# Designing an antibody Fv against a phage integrase SAM-like domain

The target is the phage integrase SAM-like domain-containing protein from Pseudozobellia thermophila.

Target sequence: MHLSGNTLTDIVETKDHYVLLQRLGRNRSDIHQFMAKLSSYMGEPRTHGQFKRFNRLRQMAKDLVVSNEEIGSTVRHGHNEFYISGLYQKHLARFKSFAHEVSDYLGELKEG

Starting Fv, with each chain numbered sequentially: VH: EVKLVESGGDLVKPGGSLKLSCAASGFTFSSYGMSWVRQTPDKRLEWVATINSGGSSTYYPDSVKGRFTISRDNAKNTLYLQMSSLKSEDTAMYYCARLSRASSSAMDYWGQGTTVTVSS VL: DIELTQSPSSLTVTAGEKVTMSCKSSQSSSLSVNNDVLLTWYQQKPGQPPKLLIYWADERESGVPDRFTGSGSGRDFTLTISSVQAEDLAVYYCQNFDDGITTFGAGTKLELK

This is the structural model for those sequences.
């Protein structure tokens, strides 16, 4: 069980899984923040092209939530740490691309 | 300028022991997982051992499990492979390799290798 | 245990030709996270250690020329060199990683006429 004591041994032994689950939780919160921006008045598409981008971005967000949950499940089932770390790094790359595209989309709407 | 330099390869008799070292420089050694990979005389590559960045987890194929021990000293930027109960099939060039942070299983830098020959 | 079968075992081609080589895995990953596969390609020139070319089946390592392309999914993976150069003379190895176990293919040797 996780202990919140001051011993370095306790922190080191639980830290890799605990740290990764915390990072997944923060990433899930970030995904939802971008989804909220996308679903706000600021994200409302006005043209057919914007509507297509909006729907694609919504689908990317859903896929990121699923990926986050599947990686979390993999961590909890005790699969190899290098496998989990690789999956997480590739997931973060996808998240960063999504966040950039959302920002570009919202920037376009502001100008238009 | 990532640099990995293996040493300690030698001629040993079957049943013998040998310890290989790999000196790392040009990167933060304690932030990377590391592996040993050997290349046999027929040029096949065989994974030998992997250790995580902190040294708390080690992994081996069945062919060497119980005979080889991977370890690291993060204060000295050095990776080790302790080999025992050596067999003729352990004859190979032994490479030290750094695991990529982008993939965690891809080996993005390799040393020059050190040769182990197991022969009576 | 996963086996990787590389084919062909050797190729002889003329500079400028397109080259394709195969790496086939004996089983697929049991995890279904976006069909991502830890499949890696290495180049080993004579007298040198292996050099990383491709990871995650299709991502080029920094500094690797665009003529190298990785592709494939499931069990079947391909390395393509769109226009072979003289410096591409090497043995090419694939590597699989599945839940802690690393396996290499036997290699494909590329020679130039």
């Amino acid at each position: 069980m996780h202990l919140s004591g001051n011993t370095l041994t306790d922190i080191v032994e639980t830290k890799d899984h605990y740290v990764l689950l915390q990072r997944l939780g923060r990433n899930r919160s970030d995904i939802h923040q971008f989804m909220a921006k996308l679903s706000s008045y600021m994200g409302e598409p006005r043209t057919h092209g914007q509507f297509k981008r909006f729907n694609r971005l919504r689908q990317m967000a859903k896929d990121l939530v699923v990926s986050n949950e599947e990686i979390g499940s993999t961590v909890r089932h005790g699969h190899n740490e290098f496998y989990i770390s690789g999956l997480y790094q590739k997931h973060l790359a996808r998240f960063k691309s999504f966040a950039h595209e959302v920002s570009d989309y919202l920037g376009e709407l502001k100008e238009g | 300028e990532v640099k990995l330099v293996e040493s300690g390869g030698d001629l040993v008799k079957p049943g013998g022991s040998l310890k290989l070292s790999c000196a790392a420089s040009g990167f933060t050694f304690s932030s990377y997982g590391m592996s040993w990979v050997r290349q046999t005389p027929d040029k096949r590559l065989e994974w030998v051992a992997t250790i995580n960045s902190g040294g708390s987890s080690t992994y081996y194929p069945d062919s060497v499990k119980g005979r080889f021990t991977i370890s690291r000293d993060n204060a000295k930027n050095t990776l080790y492979l302790q080999m025992s109960s050596l067999k003729s099939e352990d004859t190979a060039m032994y490479y030290c390799a750094r695991l990529s942070r982008a993939s965690s299983s891809a080996m993005d830098y390799w040393g020059q290798g050190t040769t182990v020959t197991v022969s009576s | 245990d996963i086996e990787l079968t590389q084919s062909p075992s050797s190729l002889t081609v003329t500079a400028g030709e397109k080259v394709t080589m195969s790496c086939k895995s004996s089983q697929s990953s049991s995890l279904s996270v976006n069909n991502d596969v830890l499949l890696t390609w290495y180049q080993q020139k004579p007298g040198q250690p292996p050099k990383l070319l491709i990871y995650w089946a299709d991502e080029r390592e920094s500094g690797v020329p665009d003529r190298f392309t990785g592709s494939g999914s499931g069990r079947d993976f391909t390395l393509t060199i769109s226009s072979v150069q003289a410096e591409d003379l090497a043995v090419y190895y694939c590597q699989n990683f599945d839940d802690g176990i690393t396996t290499f293919g036997a290699g494909t040797k590329l020679e130039l006429k």

Every structure and binding outcome here comes from prediction, and nothing has been measured.

## The loops around target F82

In round 1, heavy-chain S103N is predicted to bind far worse than the starting design. The serine, in CDR-H3, only grazes target F82 and G86, and with asparagine the Fv cannot be placed reliably on the target. So faint a contact does not explain the drop, although asparagine's polar amide or backbone preferences may suit this loop poorly.

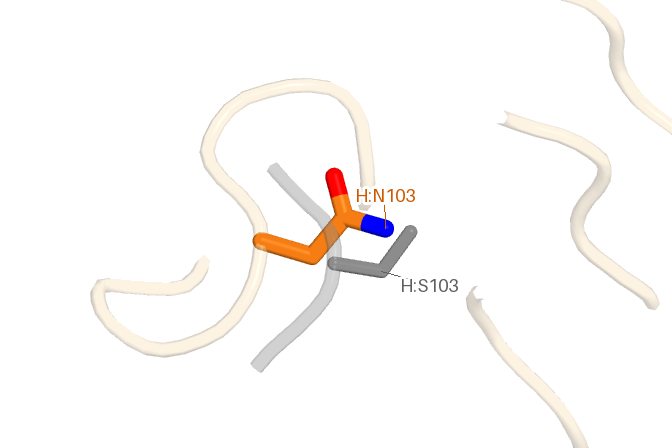
Heavy-chain S103N, with the old side chain gray and the new one orange; target residues, blue in the close-ups, are too distant to be drawn here. The close-ups each come from a single predicted structure, whose polar contacts are dashed; some don't hold up in repeat predictions, and the text doesn't count them.

Round 2 tries light-chain F97K, which scores far below the starting design. The CDR-L3 phenylalanine rests against target F82 and Y83, whereas the lysine variant has no dependable binding pose. The likely cost is exchanging a nonpolar ring for a charge that has no acidic partner among these aromatic side chains.

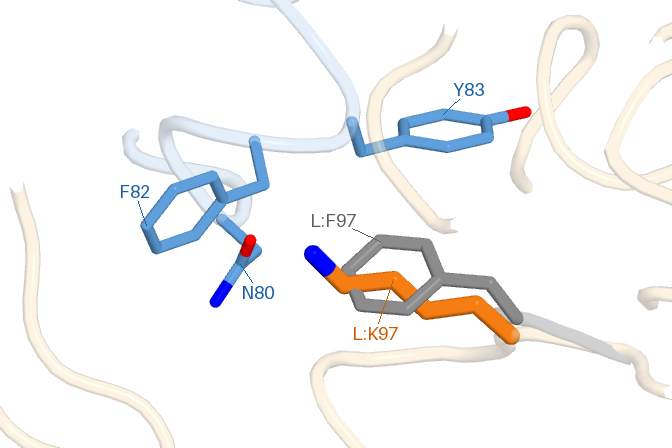
Light-chain F97K laid onto the earlier design's pose, with target N80, F82 and Y83.

Heavy-chain N52R, in round 3, comes out far behind in the prediction. The CDR-H2 asparagine hydrogen bonds to target E81 and lies against both E81 and F82. Arginine might seem a natural partner for a glutamate, but no convincing complex forms in the model. Its long side chain probably does not fit where the compact amide does.

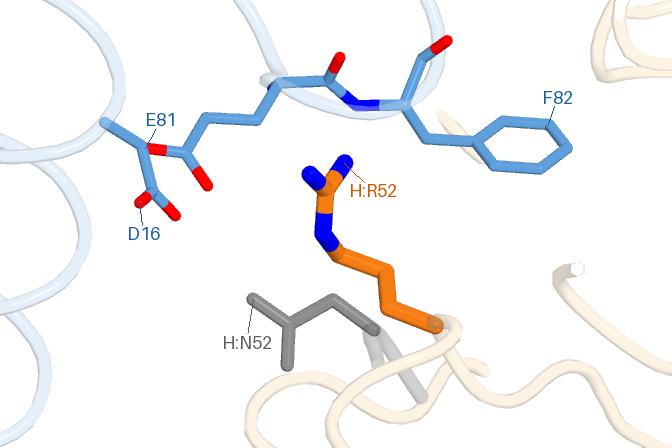
Heavy-chain N52R with target D16, E81 and F82.

Round 4 combines heavy-chain S104D + light-chain L31F + light-chain G100Q, and the set is computed to be strongly unfavorable. Beforehand, heavy-chain S104 touches target F82 and hydrogen bonds to S85, light-chain L31 leans on target Y83, and light-chain G100 brushes target N80. Afterward the pose is uncertain. A charge beside F82 or extra bulk at either light-chain site could be responsible, but the effects cannot be separated.

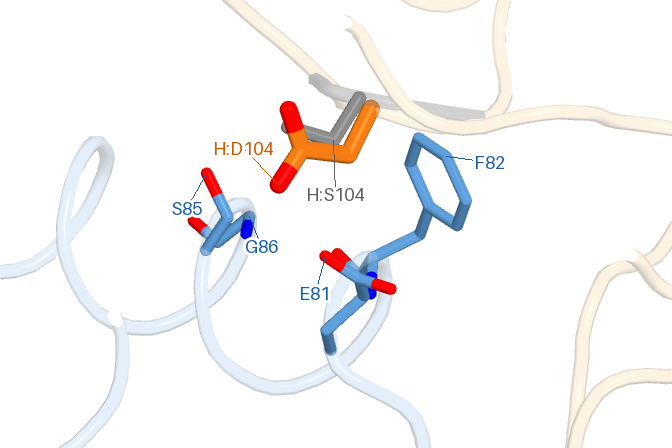
Heavy-chain S104D laid onto the earlier design's pose, with target E81, F82, S85 and G86.

## The light-chain loops

In round 5, light-chain D36Q + W56Q + D99T is expected to hurt binding relative to the starting design, which is still the best design so far. Light-chain D36 lies against target K90 and forms a salt bridge with R94. Light-chain W56 covers target G86, L87 and K90, while light-chain D99 hydrogen bonds to target H79 and the backbone of N80. The variant's placement is too doubtful to assign new contacts. Losing the acidic groups and a broad aromatic surface together plausibly costs more than neutral polar replacements can return.

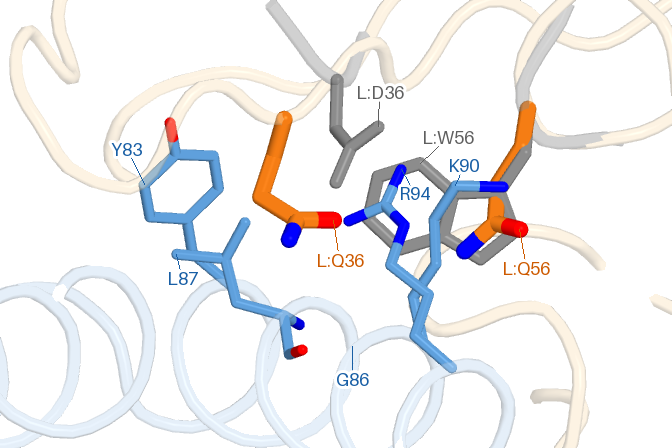
Light-chain D36Q + W56Q laid onto the earlier design's pose, with target Y83, G86, L87, K90 and R94.

In round 6, light-chain S29H is predicted to bind better and becomes the best design so far. Neither serine nor histidine keeps a consistent contact with the target from this CDR-L1 position. The contacts therefore offer no explanation, though an indirect effect on loop shape is possible.

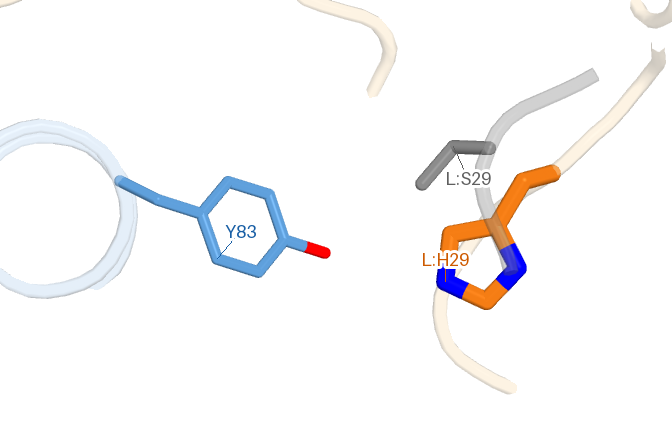
Light-chain S29H with target Y83.

## The aromatic patch at target F82 and Y83

Round 7 adds heavy-chain T50E, which scores far below the best design so far. The CDR-H2 threonine sits against target F82, and with glutamate the prediction no longer settles on a pose. A longer, charged side chain would probably have to shed water beside that ring, and it also brings negative charge toward a region containing target E81.

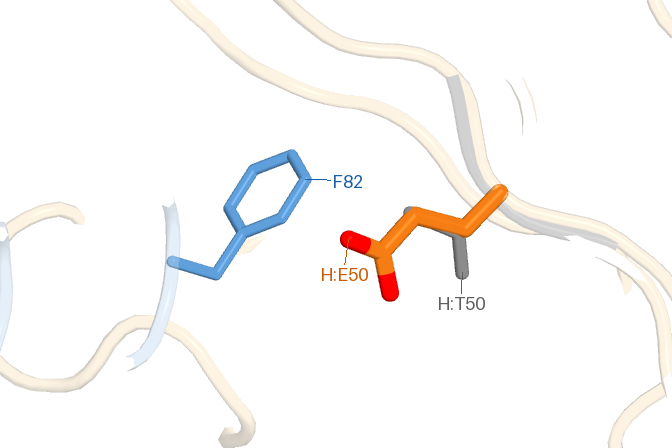
Heavy-chain T50E laid onto the earlier design's pose, with target F82.

Heavy-chain L99I + heavy-chain A102V + light-chain F97L comes out ahead in the round 8 prediction, and all three mutations are carried forward alongside light-chain S29H. Heavy-chain I99 keeps the leucine's contact with target F82, and heavy-chain V102, like the alanine, just skims target Q89. Light-chain L97 stays on F82 but no longer rests on Y83.

Elsewhere, heavy-chain Y59 gains packing and a hydrogen bond with target N80, and the backbone of light-chain S32 bonds to target E70. Heavy-chain S104 loses its packing on F82, and light-chain W56 comes away from target G86 and L87. The Fv may settle differently while keeping nonpolar cover over F82, but no single mutation can take the credit.

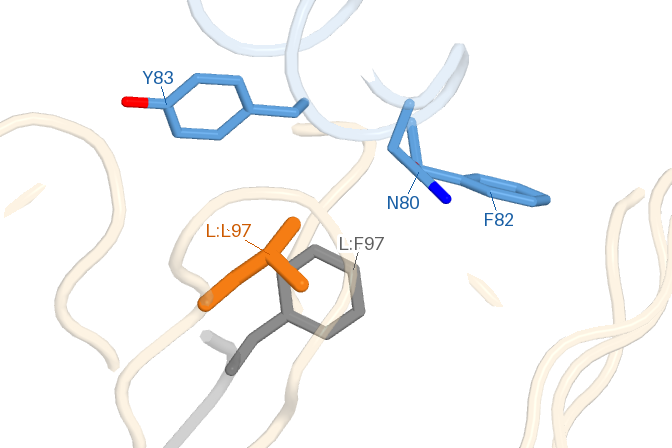
Light-chain F97L with target N80, F82 and Y83.

## CDR-L1 and the flanks of the site

In round 9, light-chain V33N scores about level with the best design so far and is not kept. Valine lies against target V66 and S67, with its backbone hydrogen bonded to E70, whereas asparagine makes only glancing contact with D63 and E70. Light-chain N34 loses its bonds to E70, heavy-chain Y59 loses its bond to target N80, and light-chain D36 approaches the like charge of E70. In return, the backbone of light-chain V37 bonds to target K90, and light-chain L97 reaches target Y83. These changes may roughly cancel, suggesting an adaptable edge of the interface.

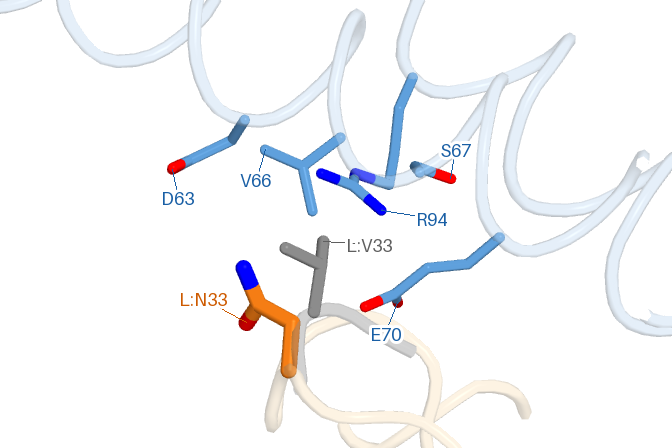
Light-chain V33N with target D63, V66, S67, E70 and R94.

Round 10 tests heavy-chain S57A + heavy-chain I99L + light-chain L38I, a combination predicted to bind worse. Alanine lacks the hydroxyl through which heavy-chain S57 bonds to target E81. The restored heavy-chain L99 still meets target F82, while light-chain I38 holds target Y83 but loses the leucine's contact with G86.

The backbone of heavy-chain S53 gains a hydrogen bond to target E13, and light-chain D58 gains a salt bridge with target K90. New polar contacts thus do not guarantee a better prediction. The losses at E81 and G86 may outweigh them, although neither is tested alone.

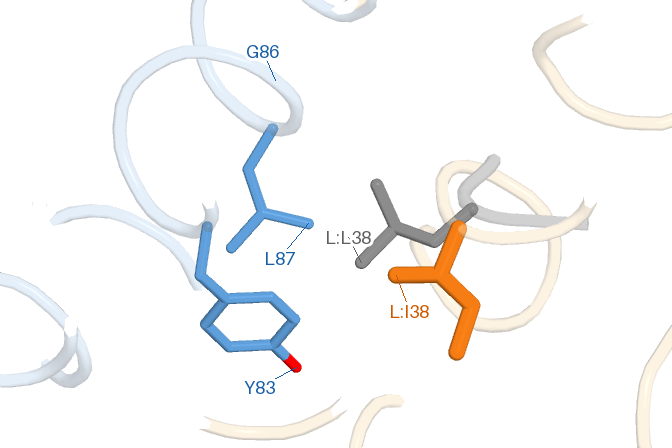
Light-chain L38I with target Y83, G86 and L87.

## The CDR3 loops and CDR-H2

In round 11, heavy-chain S103V is computed to be favorable and joins the best design so far. The side chain remains marginal, trading a light touch on target G86 for one on Q89. Its neighbor, heavy-chain S104, gains hydrogen bonds to the backbones of target F82 and G86 and bonds to Q89 through its own backbone. S104 also gives up packing on target S85, and the bonds from heavy-chain Y59 to target N80 and from light-chain V33 to target E70 disappear.

Valine branches close to the backbone and may hold CDR-H3 in a shape that presents S104 well. An effect on loop shape would also fit round 1, where asparagine, on an earlier background, has the opposite result.

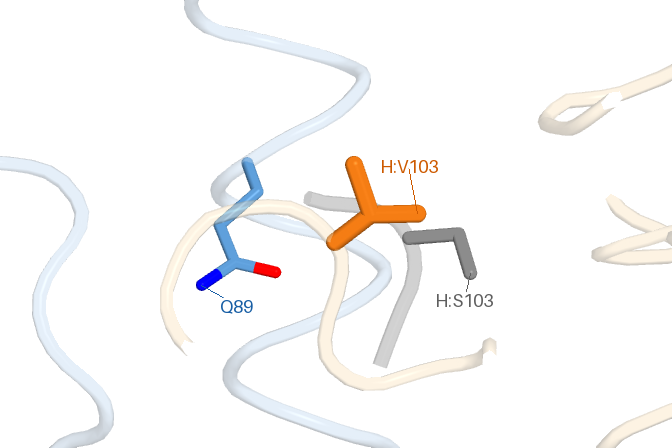
Heavy-chain S103V with target Q89.

Light-chain N35D + L97K + D98L, in round 12, is expected to hurt binding severely. Before the change, light-chain N35 grazes target K90, light-chain L97 lies against target F82 and Y83, and light-chain D98 hydrogen bonds to Y83. No trustworthy pose emerges afterward. Lysine at position 97 is the leading suspect given round 2, but leucine at 98 also removes a hydrogen-bonding side chain, and the part played by D35 is unknown.

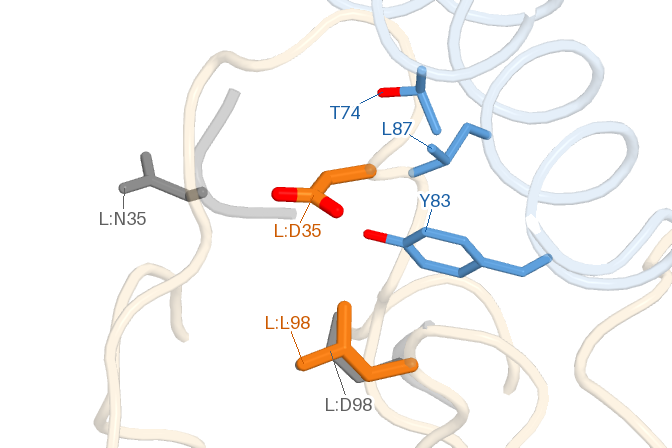
Light-chain N35D + D98L laid onto the earlier design's pose, with target T74, Y83 and L87.

In round 13, heavy-chain N52S leaves predicted binding essentially unchanged, and asparagine is retained. Serine gives up the hydrogen bond to target E81 and only just reaches E81 and F82. Taken with round 3, this suggests that the position tolerates a small side chain much more readily than a long, charged one, and that this particular bond is dispensable.

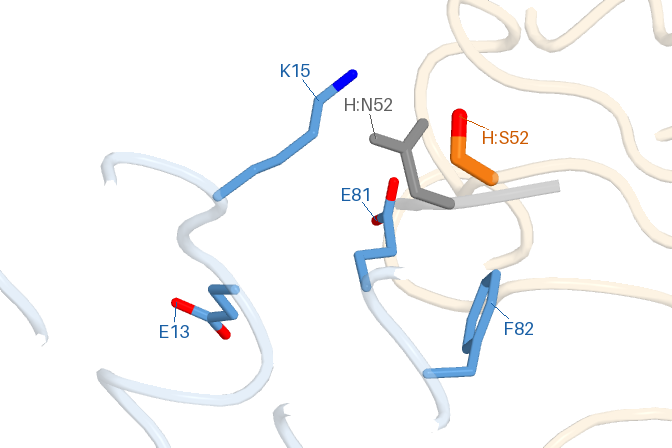
Heavy-chain N52S with target E13, K15, E81 and F82.

Round 14 makes heavy-chain R101Y, which scores below the best design so far. Arginine forms a salt bridge with target D10, while tyrosine rests on target I11 instead. Both keep the backbone hydrogen bond to target Q89. Light-chain V33 and N34 gain hydrogen bonds to target E70, yet these and the new packing apparently do not compensate for the lost charge pair.

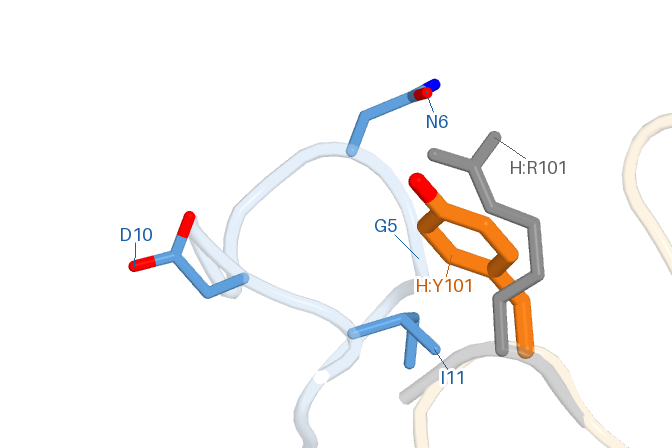
Heavy-chain R101Y with target G5, N6, D10 and I11.

## What the target asks of a binder

The best design overall comes from round 11 and carries heavy-chain L99I + A102V + S103V and light-chain S29H + F97L. It is predicted to bind far better than the starting design, with moderate confidence in the modelled interface.

Final Fv: VH: EVKLVESGGDLVKPGGSLKLSCAASGFTFSSYGMSWVRQTPDKRLEWVATINSGGSSTYYPDSVKGRFTISRDNAKNTLYLQMSSLKSEDTAMYYCARISRVVSSAMDYWGQGTTVTVSS VL: DIELTQSPSSLTVTAGEKVTMSCKSSQSHSLSVNNDVLLTWYQQKPGQPPKLLIYWADERESGVPDRFTGSGSGRDFTLTISSVQAEDLAVYYCQNLDDGITTFGAGTKLELK

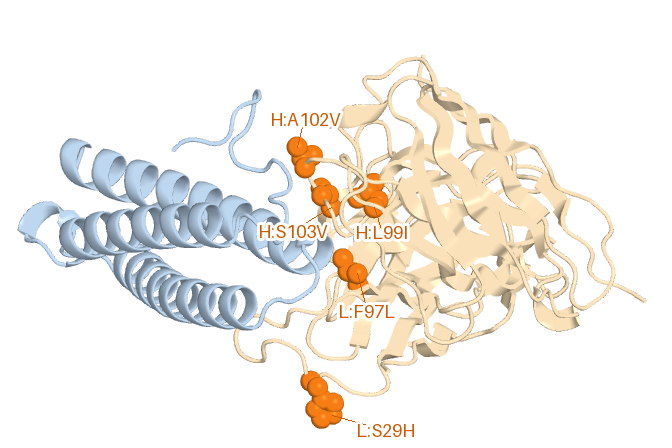
The whole final complex, with the target pale blue, the binder pale orange and side chains that differ from the start shown as orange spheres.

The predictions favor uncharged cover over target F82 and Y83. Heavy-chain T50, Y59 and I99 meet F82, light-chain L97 spans both rings, and light-chain L38 extends from Y83 along the helix to K90. Light-chain W56 adds a broad aromatic face over target Q89, K90 and A93.

Around this core, the favored design places polar partners: heavy-chain S57 and Y59 for target E81, light-chain D98 for target Y83, light-chain D99 for target H79, and a small heavy-chain S104 against the helix. Most of these assignments rest on modelled contacts or combined mutations. Single mutations give firmer support to a positive heavy-chain R101 facing target D10, and to heavy-chain V103 and light-chain H29, which seem to act indirectly.

The predictions leave some freedom at light-chain 33 and allow either asparagine or serine at heavy-chain 52. They argue against asparagine at heavy-chain 103 and, most consistently, against long charged side chains beside target F82, whether at heavy-chain 50, heavy-chain 52 or light-chain 97.